# Mutating a minibinder against a cyclic nucleotide-binding domain

The target was a cyclic nucleotide-binding domain-containing protein from Nitrospirota. The site was a largely helical surface that mixed hydrophobic and charged side chains.

Target sequence: MGIIDEIKIFYDLGENEKETVNRLLQVRDFKPGEVIYGEGESGESALDIIVKGKVKINRVTIEGEQLQMATLRAGEKFGIMSFLDGSRHNASVVAEEETRLLILKKSDFDNLIQTNPVIGVKILRNIAVGLAKLVKDLNAQHMDLMHMMFRKSK

Starting minibinder, 68 residues: MPIIVADEKEAREALEKKLKEALENVKKAKEEGNPSAKKAESLVKFVLEGVEDPKALEKLEKFLEKIR

Structure prediction before any mutation:
Amino acid sequence: MGIIDEIKIFYDLGENEKETVNRLLQVRDFKPGEVIYGEGESGESALDIIVKGKVKINRVTIEGEQLQMATLRAGEKFGIMSFLDGSRHNASVVAEEETRLLILKKSDFDNLIQTNPVIGVKILRNIAVGLAKLVKDLNAQHMDLMHMMFRKSK
Amino acid sequence: MPIIVADEKEAREALEKKLKEALENVKKAKEEGNPSAKKAESLVKFVLEGVEDPKALEKLEKFLEKIR
Repeated sequence: MGIIDEIKIFYDLGENEKETVNRLLQVRDFKPGEVIYGEGESGESALDIIVKGKVKINRVTIEGEQLQMATLRAGEKFGIMSFLDGSRHNASVVAEEETRLLILKKSDFDNLIQTNPVIGVKILRNIAVGLAKLVKDLNAQHMDLMHMMFRKSK
Repeated sequence: MPIIVADEKEAREALEKKLKEALENVKKAKEEGNPSAKKAESLVKFVLEGVEDPKALEKLEKFLEKIR
């Protein structure tokens, strides 16, 4: 009930299932410019869901150059790799405006998979759907770029 | 090159490992008589196939849009 009903990765959970997940979610607020976490930080792995505000994600390449990877807004999420496998953060995340996160800890999710695997599978399926959309969007960007480059070279 | 492409590949691999873990837990729940375990097992196997094959994942996306 409430804010969890607006979150896509939980949209197909039943009411009792949503209540179970809601008990695991933590809320944190950040001020503009506040660092949510730094690259390489070993903190508790979690899935971070933006319910208000905007964050900027930056990563250092293998060559050591900083790249701005993305700006994410309400409804979007980050920290997926660390959430799935416990790896260290490979990017820094900074709030660009007043930002509120819902946080699902990996440890709680791992326990949820064991105690309530149906809920866990639904969440993982919805993560997989998000990955499919990302791949589709990246393929479309590559096709547009190739068409532009081909036209310019002729 | 967008850094997102590299993160996507790593996320797919991590998701595959997590789905295999979930499959083991669902199989245990099925052996214990959980009535929802049959559906969960079928779903996790279907999703796992989609993560391993990008074309299957596209089919999964289209299917899941119907039940959103």

All structures and binding effects described here were computed, not observed. The starting binder had no reliable pose and served as the first working design, the best-so-far sequence against which each round was compared. Mutations always refer to the binder.

## Round 1: L15D

With L15D introduced, the predicted verdict for binding was impairment. A charge replaced a hydrophobic side chain in helix 1, but neither version docked convincingly, so contacts could not explain the result.

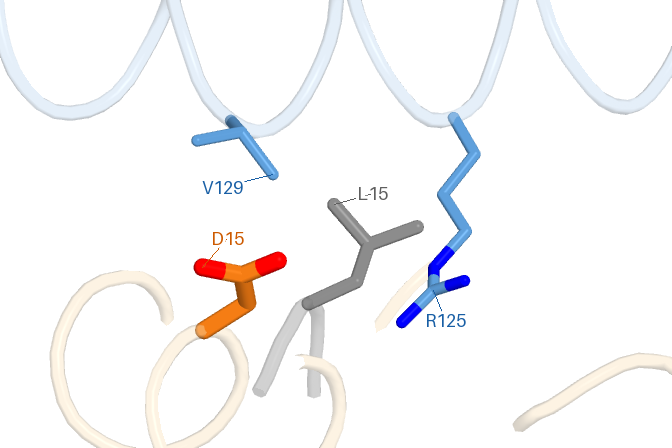
L15D near target R125 and V129, with the old binder laid onto the new pose (old side chain gray, new orange, target blue). Throughout, dashed lines are the polar contacts of just the one model drawn; only those that persist from model to model count as bonds in the text.

## Round 2: L15I/A22Y

L15I/A22Y seemed to leave predicted affinity lower. Helix 1 received a branched isomer of leucine and a large aromatic ring. The pose remained uncertain, and neither mutation could be singled out.

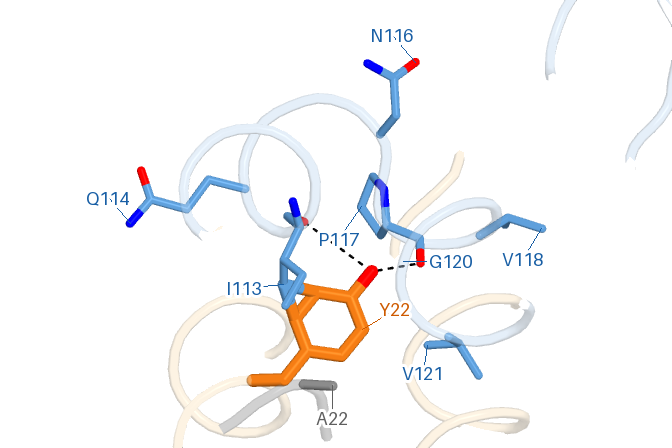
A22Y with target I113, Q114, P117, V118 and V121.

## Round 3: A11D/L43F

A11D/L43F destabilized the modelled complex. It added an acid to helix 1 and an aromatic ring to helix 2, again without a dependable pose to interpret.

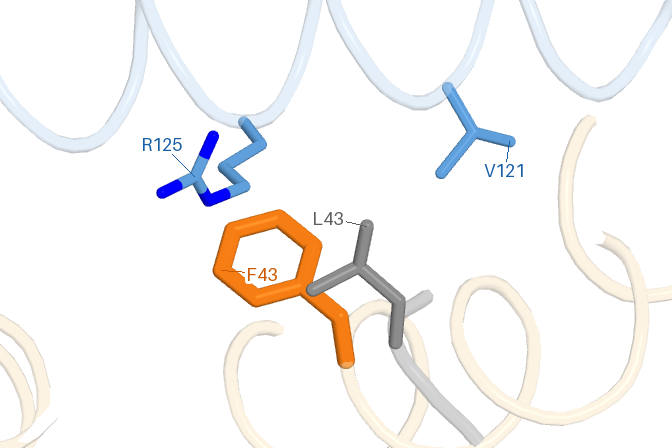
L43F with target V121 and R125.

## Round 4: N25Q/L43D

When N25Q/L43D was tried, binding rose sharply, per the model, and a well-defined pose emerged. In helix 1, Q25 lay against target I113, Q114 and P117 and hydrogen-bonded to Q114. In helix 2, D43 formed a salt bridge with target R125, which neither leucine nor phenylalanine could offer. These polar pairings may have fixed the binder's orientation, though their contributions were not separated. The pair entered the working design.

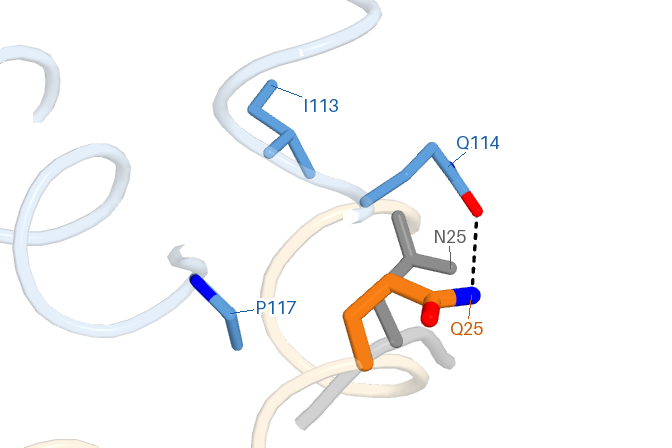
N25Q with target I113, Q114 and P117.

## Round 5: A29M

The A29M variant was predicted to bind worse. A29, in helix 1, had only grazed target P117. Methionine packed against P117 and V118, but binder S36 and A40 lost their contacts with target V118. The longer side chain probably crowded out its own neighbors.

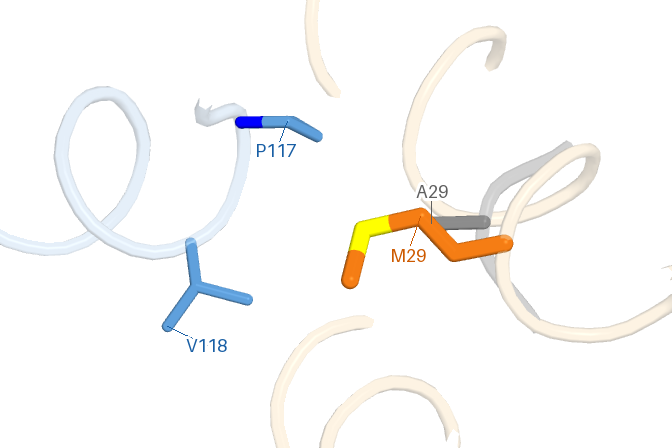
A29M with target P117 and V118.

## Round 6: A40L

Edited by A40L, the binder was expected to bind far less strongly. The small helix 2 alanine had rested on target V118, and with leucine no reliable pose remained. This suggested a close fit with little spare room.

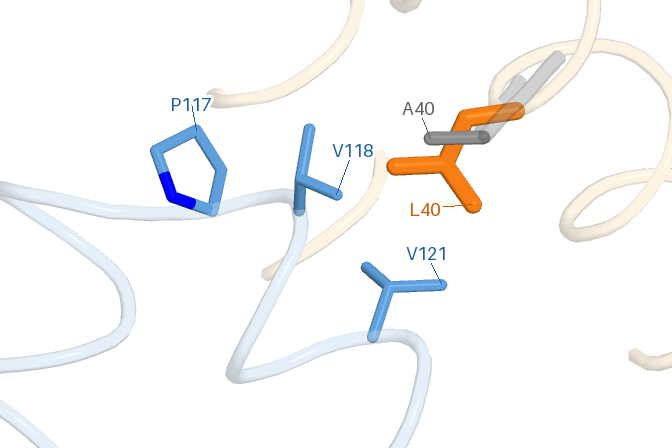
A40L with target P117, V118 and V121.

## Round 7: V44W

For V44W, the computed verdict was severe impairment. One helical turn beyond A40, valine had packed against target V121. Tryptophan left the pose uncertain, plausibly because its rings were too large for that space.

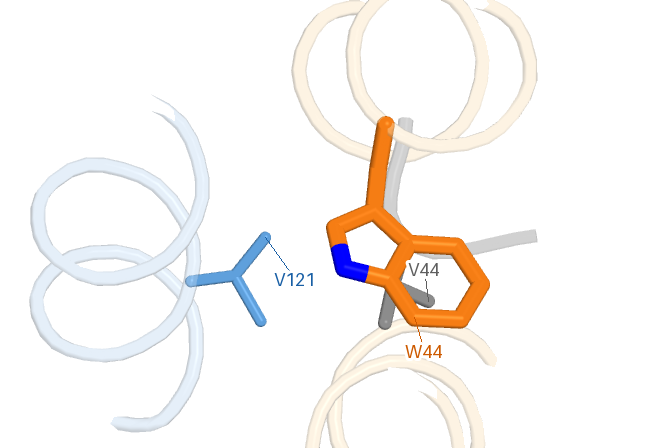
V44W with target V121.

## Round 8: G50K

G50K appeared to leave modelled affinity higher. Neither residue at this helix 2 position touched the target consistently, but helix 3 contacts changed. Binder L57 traded target V135 for L131, binder E58 gained packing on target V135 and a hydrogen bond to N139, and binder L64 lost target V129.

Lysine favors a helix more than glycine does, so it may have acted through the binder's own shape. G50K was carried forward.

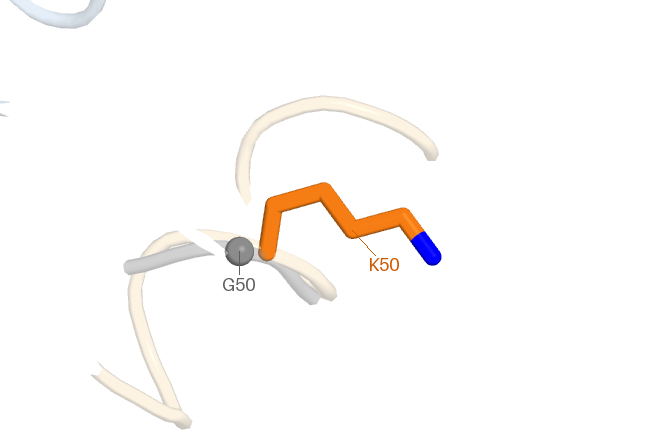
G50K, with no target residue close enough to draw.

## Round 9: L15V/K18I

L15V/K18I greatly destabilized the predicted complex. In helix 1, L15 had packed on target L84 and A128. K18 had lain against target L84, I113 and L124 and formed a salt bridge with D110, despite the like charge of target K106 nearby. The variant had no trustworthy pose. Shorter reach and the missing charge could both have contributed.

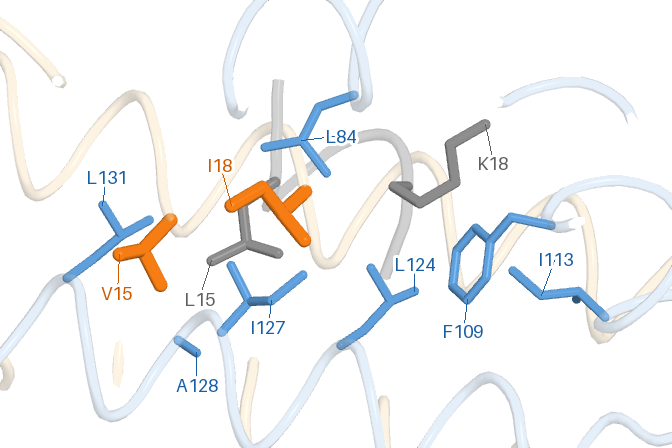
L15V/K18I with target L84, F109, I113, L124, A128 and L131.

## Round 10: E61M

With E61M, binding dropped steeply in the model. E61, in helix 3, had packed against target K133 and formed a salt bridge with it, whereas methionine merely brushed target N139. Binder E58 also lost target V135, and binder L60 lost target A128 and V129. The charge pair had probably helped to position this helix.

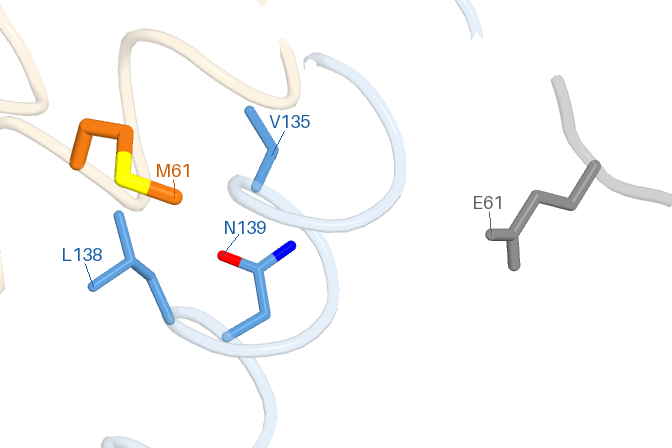
E61M with target V135, L138 and N139, the old binder laid onto the new pose.

## Round 11: A14M/E61D

The A14M/E61D variant was computed to bind worse. In helix 1, M14 kept alanine's contacts with target L84 and D85 and added M81, which binder D7 also reached. The shorter acid D61 paired with target K136 instead of K133. Extra packing and a substitute salt bridge did not suffice, though either mutation might have caused the decline.

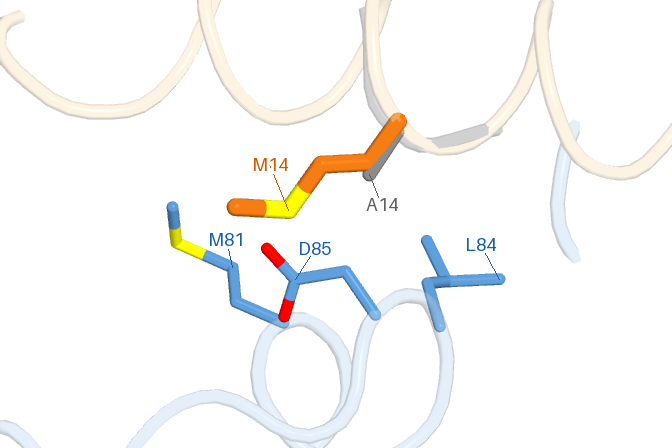
A14M with target M81, L84 and D85.

## Round 12: E8M/K18M

Carrying E8M/K18M, the binder was predicted to bind less strongly. In helix 1, position 8 moved from target V135 and L138 to L131, L134 and L138. M18 packed on target L84, F109 and L124 but lost I113 and the D110 salt bridge. Binder E21 gained a hydrogen bond to target Q114, and binder L64 regained target V129.

Both hydrophobic replacements of K18 had now accompanied a loss, hinting that its charge mattered, although neither was tested alone.

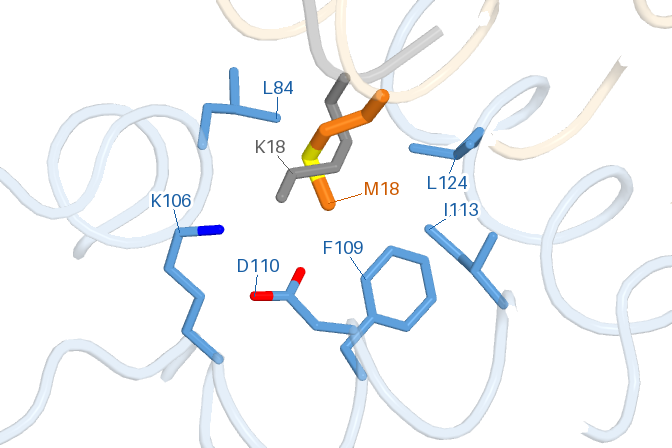
K18M with target L84, K106, F109, D110, I113 and L124.

## Round 13: E58K

The modelled verdict on E58K was essentially no change, so the working design kept E58. Both side chains packed against target V135 and K136 from helix 3, and a backbone hydrogen bond to K136 replaced the bond to N139. Packing by a long side chain apparently mattered more here than charge.

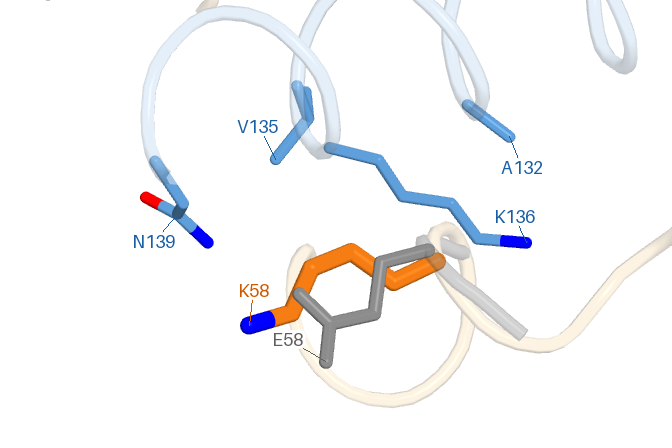
E58K with target A132, V135, K136 and N139.

## Round 14: E61R

E61R seemed to leave computed affinity much lower. Arginine packed on target V129, but gave up the K133 salt bridge and brought a like charge near target K136. Binder E58 paired with that lysine while losing target V135 and N139, and binder L57 lost target L131. Together with E61M, this suggested that position 61 needed an acid facing the target's lysines.

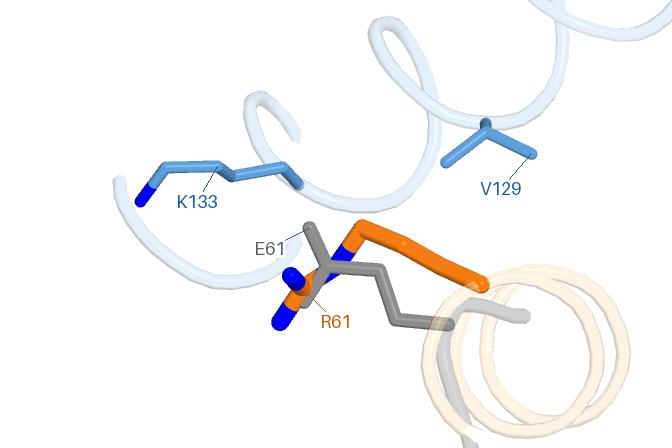
E61R with target V129 and K133.

## Round 15: Q25G

Q25G left the predicted complex about as stable and was not adopted. Glycine lost the hydrogen bond to target Q114 and only skimmed I113 and P117, while binder K18 gained target F109. Glutamine thus looked dispensable at this stage, pointing indirectly to L43D as the more important mutation in round 4.

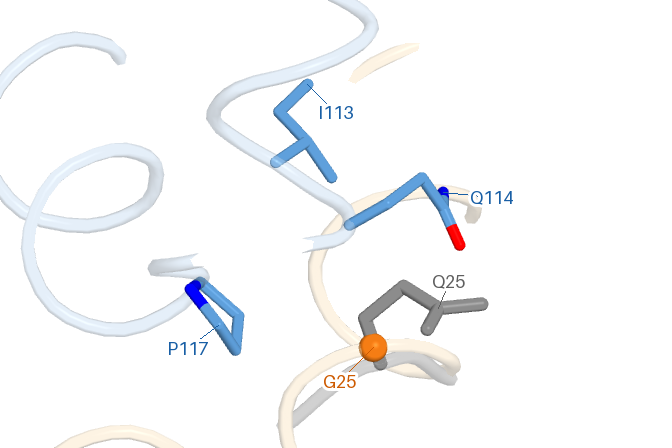
Q25G with target I113, Q114 and P117.

## Round 16: E10R/D43P

When E10R/D43P was tried, modelled binding fell heavily. In helix 1, R10 kept glutamate's packing on target M81 and added a salt bridge to D85 and a hydrogen bond to S87. P43 lost the salt bridge to target R125 and made no stable contact, amid smaller shifts elsewhere. Proline also disrupts helices, making it the likelier culprit, but the pairing left that unproven.

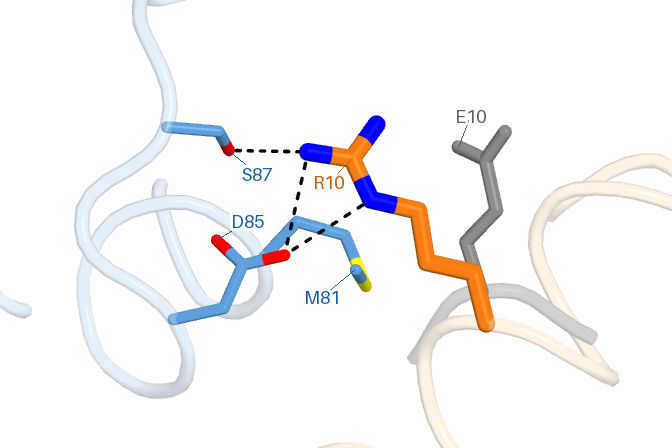
E10R with target M81, D85 and S87.

## Round 17: V47I/L57F

The V47I/L57F variant was predicted to bind better. In helix 2, I47 kept valine's contact with target R125 and added A128. In helix 3, F57 extended leucine's packing on target L131 and A132 to A128 and V135. Binder A40 and D43 gained packing on target V121 and R125, respectively, while binder L15 lost target L84 and binder L60 lost target V129.

The larger side chains plausibly filled space beside the small target A128. Both joined the working design, sharing the credit.

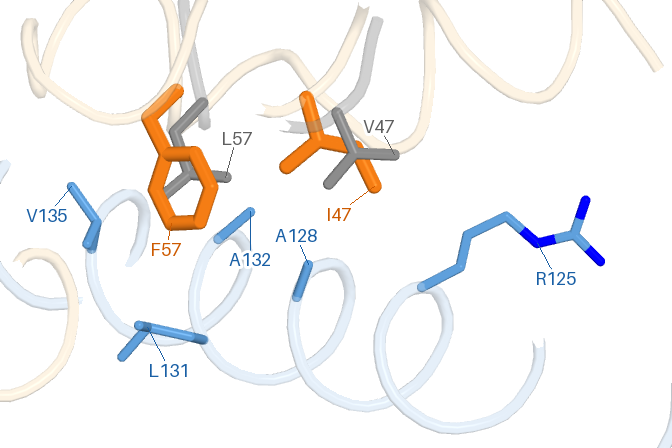
V47I/L57F with target R125, A128, L131, A132 and V135.

## Round 18: M1N/K39R

With M1N/K39R, the binder was expected to bind about as strongly, and the working design stayed unchanged. The N-terminal residue went from grazing target L145 to grazing A70, L134 and L138. In helix 2, K39 had sat near the like-charged target R125, whereas R39 made no lasting contact. Binder K62 meanwhile approached target K136, perhaps exchanging one repulsion for another.

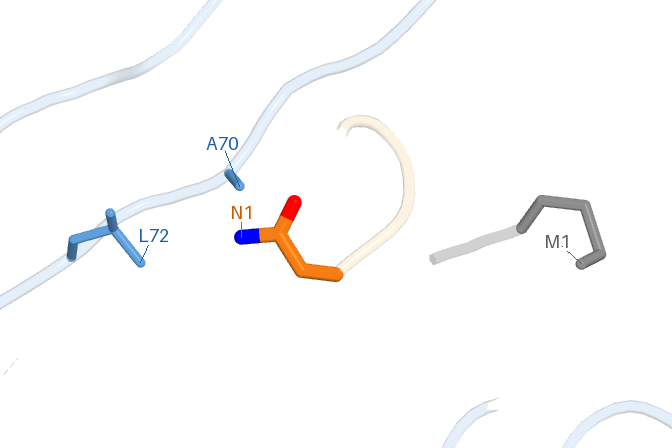
M1N with target A70 and L72, the old binder laid onto the new pose.

## Round 19: A40F/L60M

For A40F/L60M, the predicted verdict was major impairment. F40 kept target V118 and V121 and added K122, but binder S36 lost target V118. In helix 3, L60 had packed on target A128 and A132, while M60 scarcely reached A128. New contacts from binder E61, L64 and R68 did not compensate. As with A40L, bulk at position 40 may have pushed the helices apart, though L60M could also have contributed.

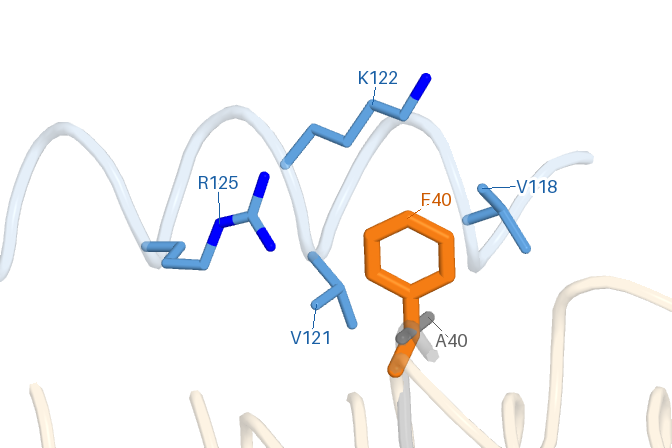
A40F with target V118, V121, K122 and R125.

## The final design

The best design came from round 17 and carried N25Q/L43D/V47I/G50K/L57F. It had a confidently modelled interface and was predicted to bind far better than the start.

Final sequence: MPIIVADEKEAREALEKKLKEALEQVKKAKEEGNPSAKKAESDVKFILEKVEDPKAFEKLEKFLEKIR

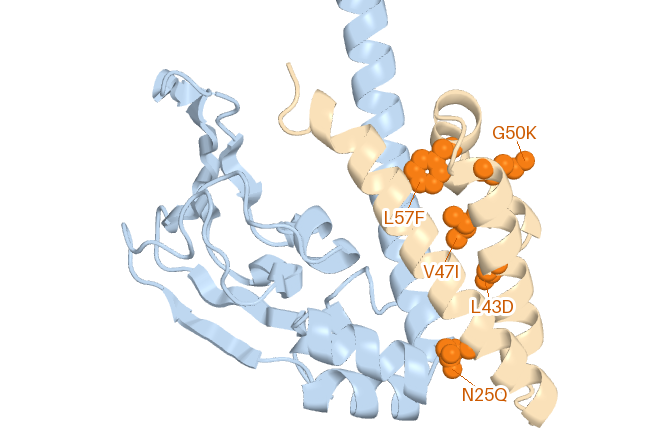
The final complex, with the target pale blue, the binder pale orange and side chains that differ from the start as orange spheres.

## What this target wants from a binder

The predictions favored hydrophobic side chains sized to fit the target's helical surface. Binder I47, F57 and L60 converged on target A128, with F57 also covering L131, A132 and V135. From helix 1, binder A11, L15 and L19 met target L131, A128 and L124, respectively. Near target V118 and V121, the compact binder residues A29, A40 and V44 were preferred.

Around this packing, the models favored complementary charges: binder D43 for target R125, binder E61 for target K133 and, less certainly, binder K18 for target D110. Positions 25 and 58 tolerated the changes tried, as did 1 and 39 together. Away from the interface, lysine was favored over glycine at position 50.

The predictions argued against added bulk at 29, 40 and 44, a neutral or positive residue at 61, and probably proline at 43. New contacts were often no benefit when established packing or a salt bridge was lost with them.